Interviewer: What is the target, and where is its site?

Designer: It is a HEAT repeat domain-containing protein from Pseudomonas, possibly just one domain. The site is mostly helical, mixing charged and hydrophobic residues. Nothing is assayed; all structures and binding effects are predictions.

Interviewer: The target sequence is: MESKSDAHVVAALISIGLNEKDSQWAEKACLLLLESERKSIVTAALEALVQLARDHGKLDRNRVMPVLNSVKRRFPSLTSTVAATLDEMAMAA

The starting antibody Fv is: VH: EVQLVQSGAEVKKPGESLKISCKGSGYIFSEVFIGWVRQMPGKGLEWMGIIYLRYSRTRYSPSFQGQVTISADKSITTAYLQWSSLKASDTAMYYCARVESFYGPNPEWLWGQGTLVTVSS VL: DIVMTQTPLSSPVTLGQPASISCRSSQSVVNWLDRNVLSWLQQRPGQPPRLLIYEASNRASGVPDRFSGSGAGTDFTLKISRVEAEDVGVYYCMQNVDPLVTFGGGTKVEIK

This is the structural model for those sequences.
């Protein structure tokens, strides 16, 4: 099982989101990882996306929304995590 | 069960400070939104602002920005609405309201009983 | 801000007869998940607001089935099929497309 290496990838993404000045680069990286077939990577990418919304404010809704809808369809058990991501994005305005 | 209990009625003079409270159920409190609503005597409902308790992040309605402070103390499951200097026009009923999530499966709003604030000379 | 306009301002109704309240928003109240985030609140005299309807048409817990909501986008209706004495009060529509919530001006329902 590769969940520990997935967690290390996500820890790197969270660190980048906390320290990176170019939020568009970090957003694109998170969106690419959200397309993963592995639930642990997707879960961690959602957490990174939440942190980006918290730290940098505005994410590109047109790029983010289709990907989040895809996550809900592919991983119904992540529905509450997607809702939390959307709640944080709403507060970032 | 989740319930919102607000602090008691207040009678104040112009220029005094005031902090009113809205206490909710413990463990659910940290993951919810608490909003504040003003209702002046004989008038409708006015949205004042909201706090997301997960990160203590606030947003104010433009007409209330800079006029009040919304805060929370998660250790005692309580949200606050605060004035540094009350005006007679602050005389109103103040409600808190709670929702778990704007986008989650339970979008039902719960309302506190209200706190009457009277500001007069 | 999304402006919410309610009509009528006052609705005197004979006991047992229907009432209908309209709410129109200045912009769509459809959120990012394609849900109509329009709620109806009831405020009985001397009481706090109470949620009746959420997402345009869903009754909140404990709300009698004589209350129904309909509409989408910008035009919404609350209906009370048979008004009872305890239905006296002011009804508000509320939008929460984002955390900056706005309310309609209210509709007073009273028995004539």
């Amino acid at each position: 099982m590769e969940s520990k290496s997935d967690a290390h990838v996500v820890a790197a993404l969270i660190s980048i989101g906390l320290n990176e000045k170019d939020s568009q680069w970090a957003e694109k990286a998170c969106l690419l990882l959200l397309e993963s077939e592995r639930k642990s990577i997707v879960t961690a990418a959602l957490e990174a996306l939440v942190q980006l919304a918290r730290d940098h404010g505005k994410l590109d809704r047109n790029r983010v929304m289709p990907v989040l809808n895809s996550v809900k369809r592919r991983f119904p058990s992540l529905t509450s995590t997607v809702a939390a991501t959307l709640d944080e994005m709403a507060m970032a305005a | 069960e989740v319930q919102l209990v607000q602090s008691g009625a207040e009678v104040k003079k112009p220029g005094e400070s005031l902090k009113i409270s809205c206490k909710g159920s413990g463990y659910i409190f940290s993951e919810v939104f608490i909003g504040w609503v003003r209702q002046m005597p004989g008038k409708g409902l006015e949205w004042m602002g909201i706090i997301y308790l997960r990160y203590s992040r606030t947003r104010y309605s433009p007409s209330f920005q800079g006029q009040v402070t919304i805060s929370a103390d998660k250790s005692i499951t309580t949200a606050y609405l605060q004035w540094s200097s009350l005006k007679a026009s602050d005389t109103a009923m103040y409600y808190c309201a709670r929702v778990e999530s704007f986008y989650g499966p339970n979008p039902e709003w719960l309302w506190g009983q209200g706190t009457l604030v009277t500001v007069s000379s | 801000d999304i402006v919410m306009t309610q009509t009528p301002l006052s609705s005197p109704v004979t006991l047992g007869q229907p009432a209908s309240i309209s709410c129109r928003s200045s912009q769509s109240v459809v959120n990012w998940l394609d849900r109509n985030v329009l709620s109806w609140l009831q405020q009985r005299p001397g009481q706090p607001p109470r949620l009746l309807i959420y997402e345009a048409s869903n009754r909140a817990s404990g709300v009698p089935d004589r209350f129904s909501g309909s509409g989408a986008g910008t035009d919404f209706t609350l209906k009370i099929s048979r008004v009872e004495a305890e239905d006296v009060g002011v009804y508000y529509c509320m939008q929460n497309v984002d955390p900056l919530v706005t309310f309609g001006g209210g509709t007073k329902v009273e028995i004539k």

Designer: Numbering is sequential along each chain. Each step is compared with the baseline, the best design so far.

Interviewer: VH Ser101 hydrogen-bonds to target Asp87. Is S101I likely to reinforce the interaction?

Designer: No, it likely undermines it. The variant's placement is uncertain, but isoleucine lacks the hydroxyl that bond needs.

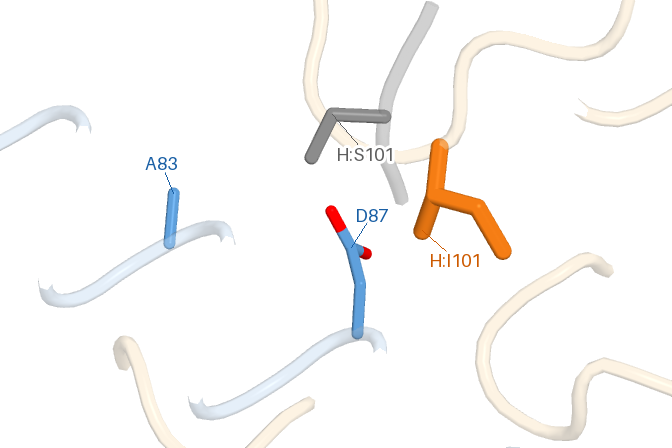
VH S101I overlaid on the earlier pose near target Ala83 and Asp87, with the old side chain gray, the new orange and target residues blue. The close-ups each come from a single predicted structure, whose polar contacts are dashed; the discussion ignores those that don't recur across predictions.

Interviewer: VH Tyr55 rests against target Arg54 and Glu88. Can Y55R out-bind the baseline?

Designer: No, a tie is predicted. Arginine touches both, and its salt bridge with Glu88 may be offset by repulsion from Arg54.

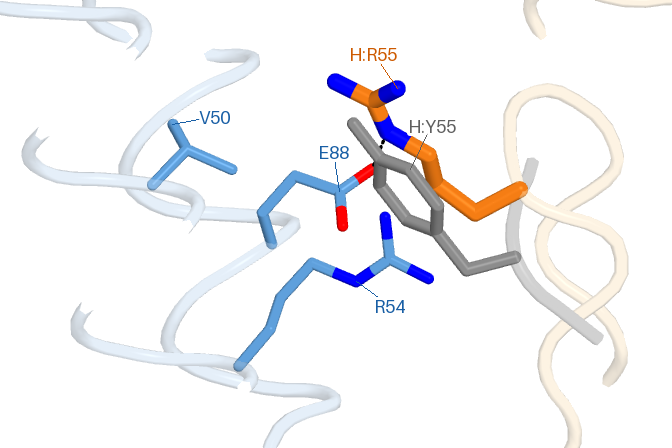
VH Y55R with target Val50, Arg54 and Glu88.

Interviewer: VH Arg57 contacts target Arg54 and Met91, hydrogen-bonding to the former's backbone. Does R57K strengthen binding?

Designer: No, predicted binding stays about the same. Lysine keeps only the Met91 contact, suggesting the hydrogen bond is dispensable.

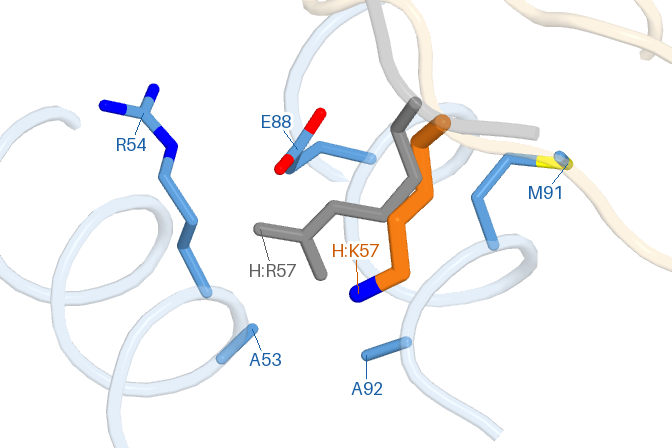
VH R57K with target Arg54, Glu88 and Met91.

Interviewer: VH Thr58 grazes target Met91. Is T58R likely to reinforce the interaction?

Designer: No, it likely leaves it as is. Arginine also only skims Met91.

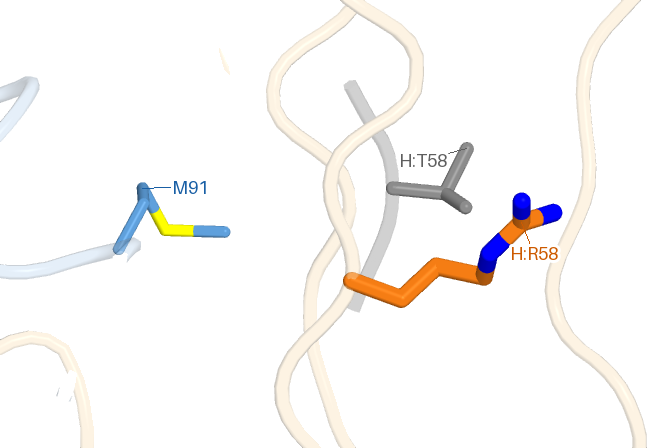
VH T58R with target Met91.

Interviewer: Back to VH Tyr55, against target Arg54 and Glu88. Can Y55S out-bind the baseline?

Designer: Yes, by a wide predicted margin, and it becomes the baseline. Serine scarcely reaches either residue. Since bulky arginine only ties with tyrosine, a small side chain may relieve crowding.

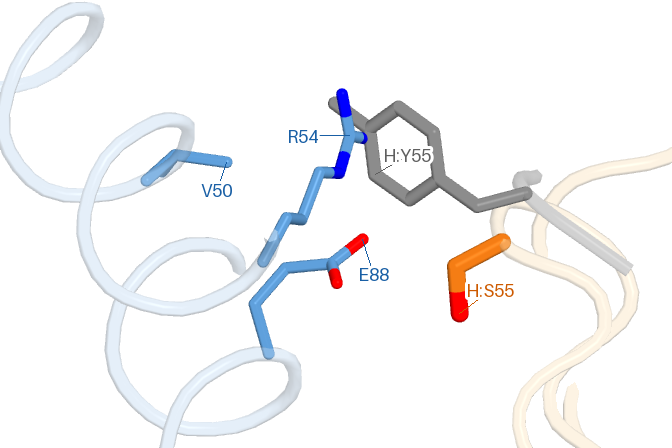
VH Y55S with target Val50, Arg54 and Glu88.

Interviewer: VH Arg57 still touches target Met91 and bonds to target Arg54's backbone. Does R57D strengthen binding?

Designer: No, computed binding hardly changes. Aspartate keeps the Met91 contact and forms a salt bridge with Arg54, perhaps only repaying the cost of shedding water.

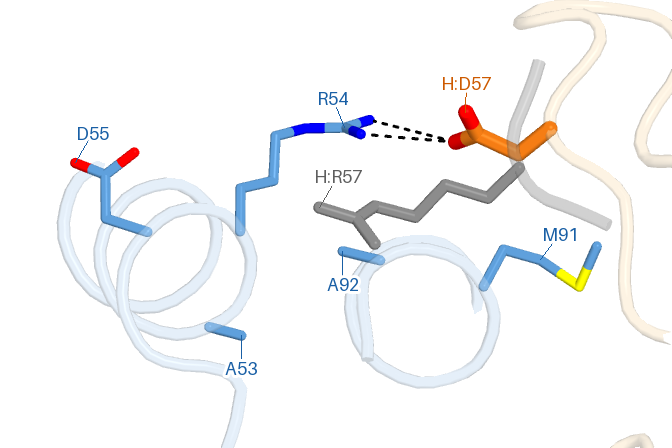
VH R57D with target Arg54, Asp55 and Met91.

Interviewer: VH Ile50 lies against target Met91. Is I50W likely to reinforce the interaction?

Designer: No, it likely undermines it. Tryptophan still meets Met91, but VL Pro99 loses that contact and VH Tyr52 loses target Asp87. The large ring probably disturbs its neighbours.

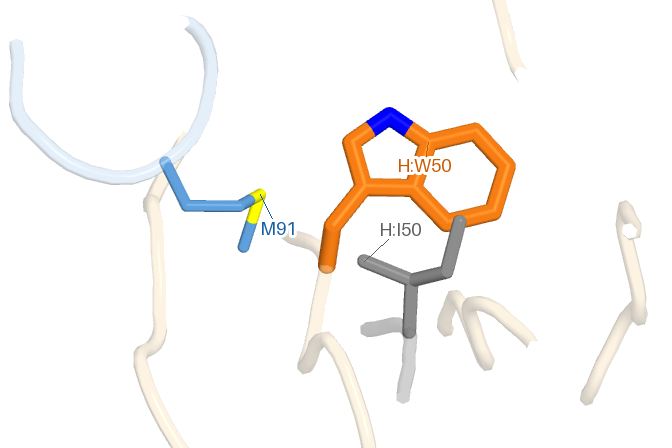
VH I50W with target Met91.

Interviewer: VL Leu33, initially against target Leu86, touches target Lys72 in this baseline. Can L33V out-bind it?

Designer: Yes, it is predicted to, and it carries forward. Valine only brushes target Met65 and Leu86, but VL Trp32 gains packing with target Val64 and Met89 and a backbone hydrogen bond to Arg61. VH Tyr103 loses its target Ala83 contact and backbone bond to Asp87. The shorter side chain may let Trp32 settle in.

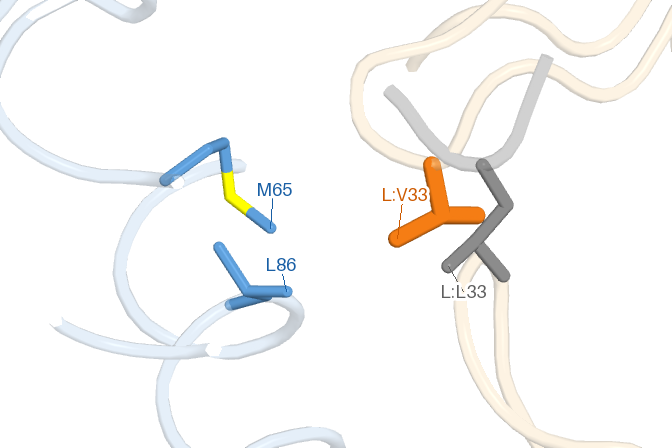
VL L33V near target Met65 and Leu86, with the old binder overlaid on the new pose.

Interviewer: VH Arg57 now touches target Met91 and the like-charged target Arg54. Does R57I strengthen binding?

Designer: No, modelled binding stays level. Isoleucine keeps only Met91, and VH Tyr103 regains both lost contacts. Charge here seems to matter little.

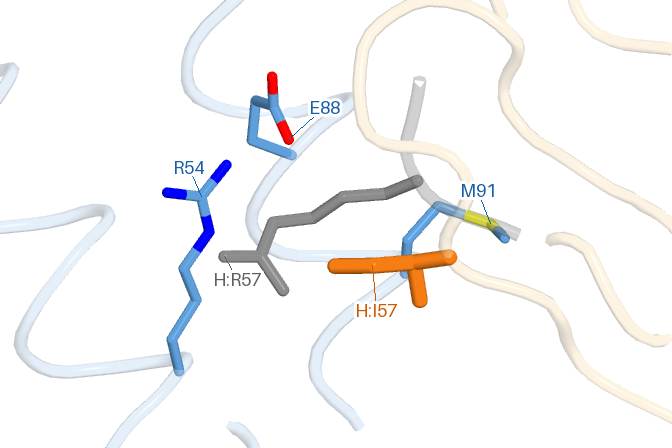
VH R57I with target Arg54, Glu88 and Met91.

Interviewer: VL Val37 has no consistent contact with the target. Is V37T likely to reinforce the interaction?

Designer: Yes, it likely does, so the substitution joins the baseline. Threonine, similar in size but polar, makes no lasting contact either, so the contacts don't explain the gain.

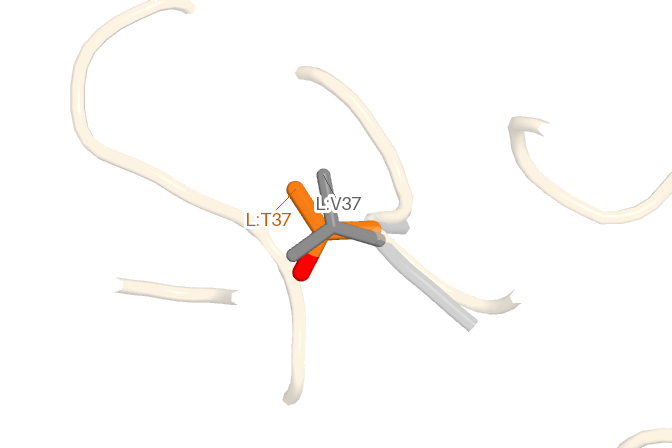
VL V37T, with no target residue near enough to draw.

Interviewer: VH Tyr103 lies across target Ala83, Leu86 and Asp87. Can Y103W out-bind the baseline?

Designer: No, it is expected to fall short. Tryptophan covers target Leu86, Met89 and Ala90 and bonds through its backbone to Asp87, but VL Asp34 loses its salt bridge with target Arg61. Accommodating the larger ring may cost that pairing.

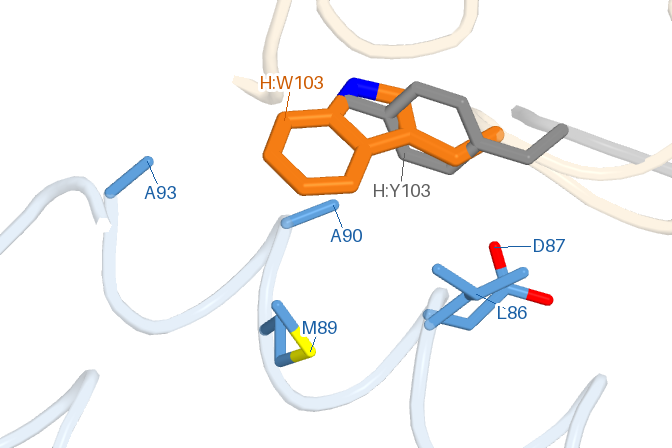
VH Y103W near target Leu86, Asp87, Met89 and Ala90, with the old binder overlaid on the new pose.

Interviewer: VL Pro99 sits against target Ala90 and Met91. Does P99W strengthen binding?

Designer: No, predicted binding gets far weaker. Tryptophan keeps only Met91, and VH Arg59's hydrogen bond moves from the backbone of target Ala90 to that of Met91. Compact proline probably fits where tryptophan cannot.

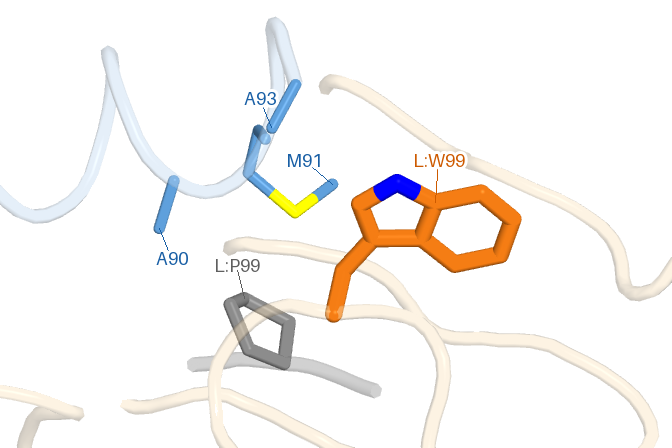
VL P99W with target Ala90, Met91 and Ala93.

Interviewer: VH Tyr52 spans target Asp87, Glu88 and Met91. Is Y52R likely to reinforce the interaction?

Designer: No, it likely undermines it. Arginine forms a salt bridge with Glu88 but loses the other two. The ring's broad packing seems worth more than the charge pair.

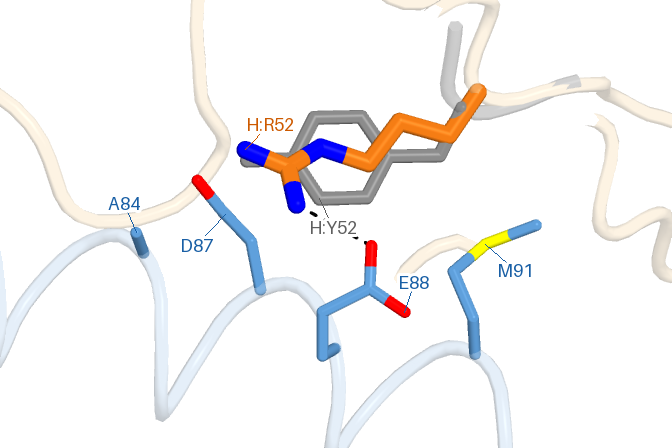
VH Y52R with target Asp87, Glu88 and Met91.

Interviewer: VH Gly104 just reaches target Ala83. Can G104A out-bind the baseline?

Designer: No, they tie in the prediction. Contact with Ala83 stays marginal, so the methyl apparently adds little.

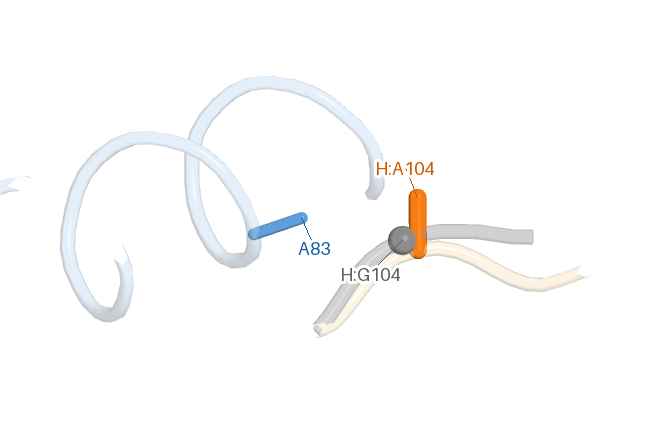
VH G104A with target Ala83.

Interviewer: VH Thr58 still grazes target Met91. Does T58I strengthen binding?

Designer: No, expected binding is much the same. Isoleucine hardly meets Met91, although VH Tyr103 regains its backbone bond to target Asp87.

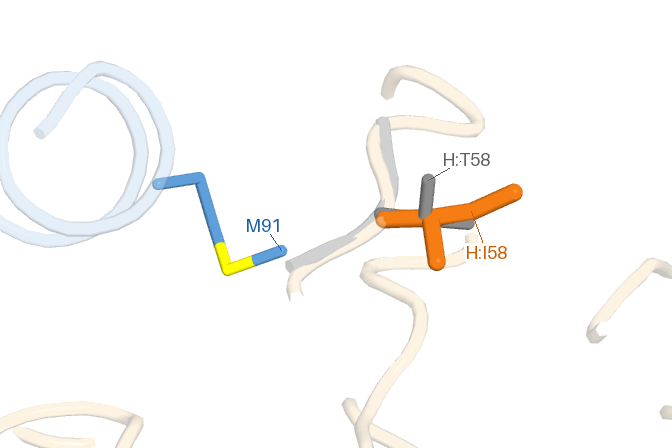
VH T58I with target Met91.

Interviewer: VL Val33 brushes target Met65 and Leu86. Is V33D likely to reinforce the interaction?

Designer: No, it likely undermines it severely. Aspartate only skims target Lys72, VL Trp32 loses its backbone bond to target Arg61, and VH contacts around target Arg54 rearrange. A charge probably suits this hydrophobic patch poorly.

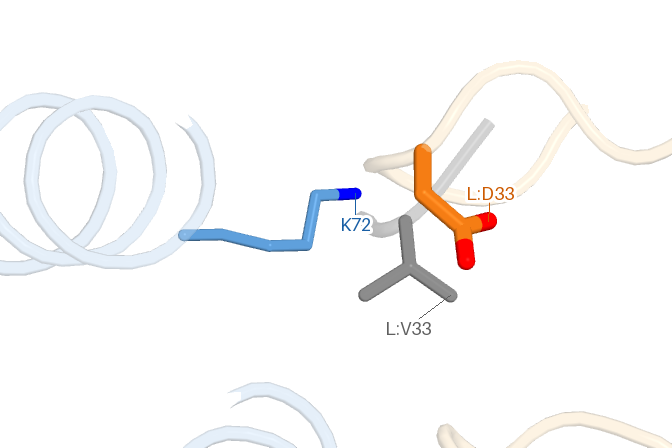
VL V33D near target Lys72, with the old binder overlaid on the new pose.

Interviewer: With VH Thr58 at the fringe of target Met91, can T58V out-bind the baseline?

Designer: No, the computed result is a tie. Valine stays peripheral, like arginine and isoleucine, which probably explains this position's tolerance.

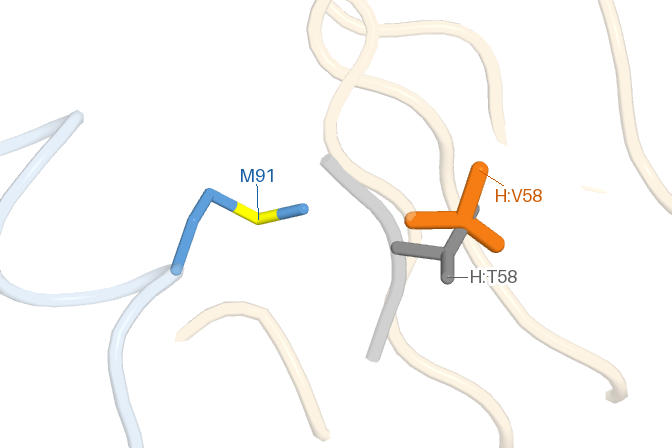
VH T58V with target Met91.

Interviewer: Which design comes out best overall?

Designer: The one with VH Y55S and VL L33V+V37T. It is predicted to bind far better than the start, with a confidently modelled interface. Its sequence is: VH: EVQLVQSGAEVKKPGESLKISCKGSGYIFSEVFIGWVRQMPGKGLEWMGIIYLRSSRTRYSPSFQGQVTISADKSITTAYLQWSSLKASDTAMYYCARVESFYGPNPEWLWGQGTLVTVSS VL: DIVMTQTPLSSPVTLGQPASISCRSSQSVVNWVDRNTLSWLQQRPGQPPRLLIYEASNRASGVPDRFSGSGAGTDFTLKISRVEAEDVGVYYCMQNVDPLVTFGGGTKVEIK

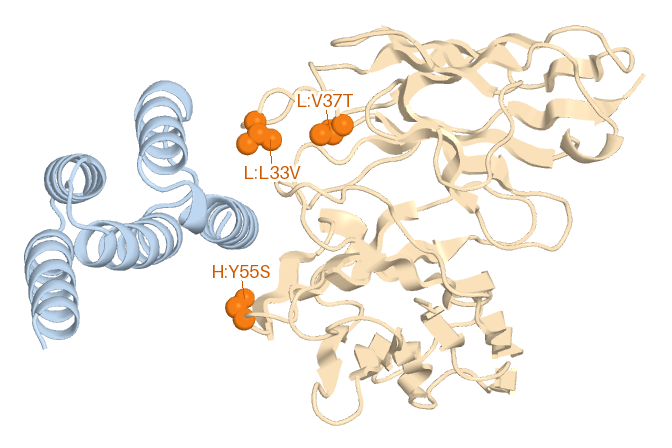
The final complex, with the target pale blue, the binder pale orange, and VH Y55S and VL L33V+V37T as orange spheres.

Interviewer: What does this target want from a binder?

Designer: The predictions favor hydrogen bonds to target Asp87, from VH Ser101 and the backbone of VH Phe102. They also favor snug hydrophobic packing around target Met91, from VH Phe33, Ile50 and Tyr52 and VL Pro99. Nearby, VH Tyr103 covers target Ala83, Leu86 and Asp87, while VH Arg59 bonds to target Ala90's backbone. VL Trp32 lays its ring across target Val64, Met65, Leu86 and Met89, and acidic VL Asp34 pairs with target Arg61.

Around that core, they favor modest side chains: serine at VH 55, which hydrogen-bonds to target Glu88 in the final model, valine at VL 33 and threonine at VL 37. VH 57 and 58 tolerate every substitution tried, without benefit.

The predictions argue against tryptophan at VH 50, VH 103 and especially VL 99, isoleucine at VH 101 and arginine at VH 52, and strongly against aspartate at VL 33. None of the substituted residues that forms a new salt bridge improves predicted binding, so fit appears to matter more here than added charge.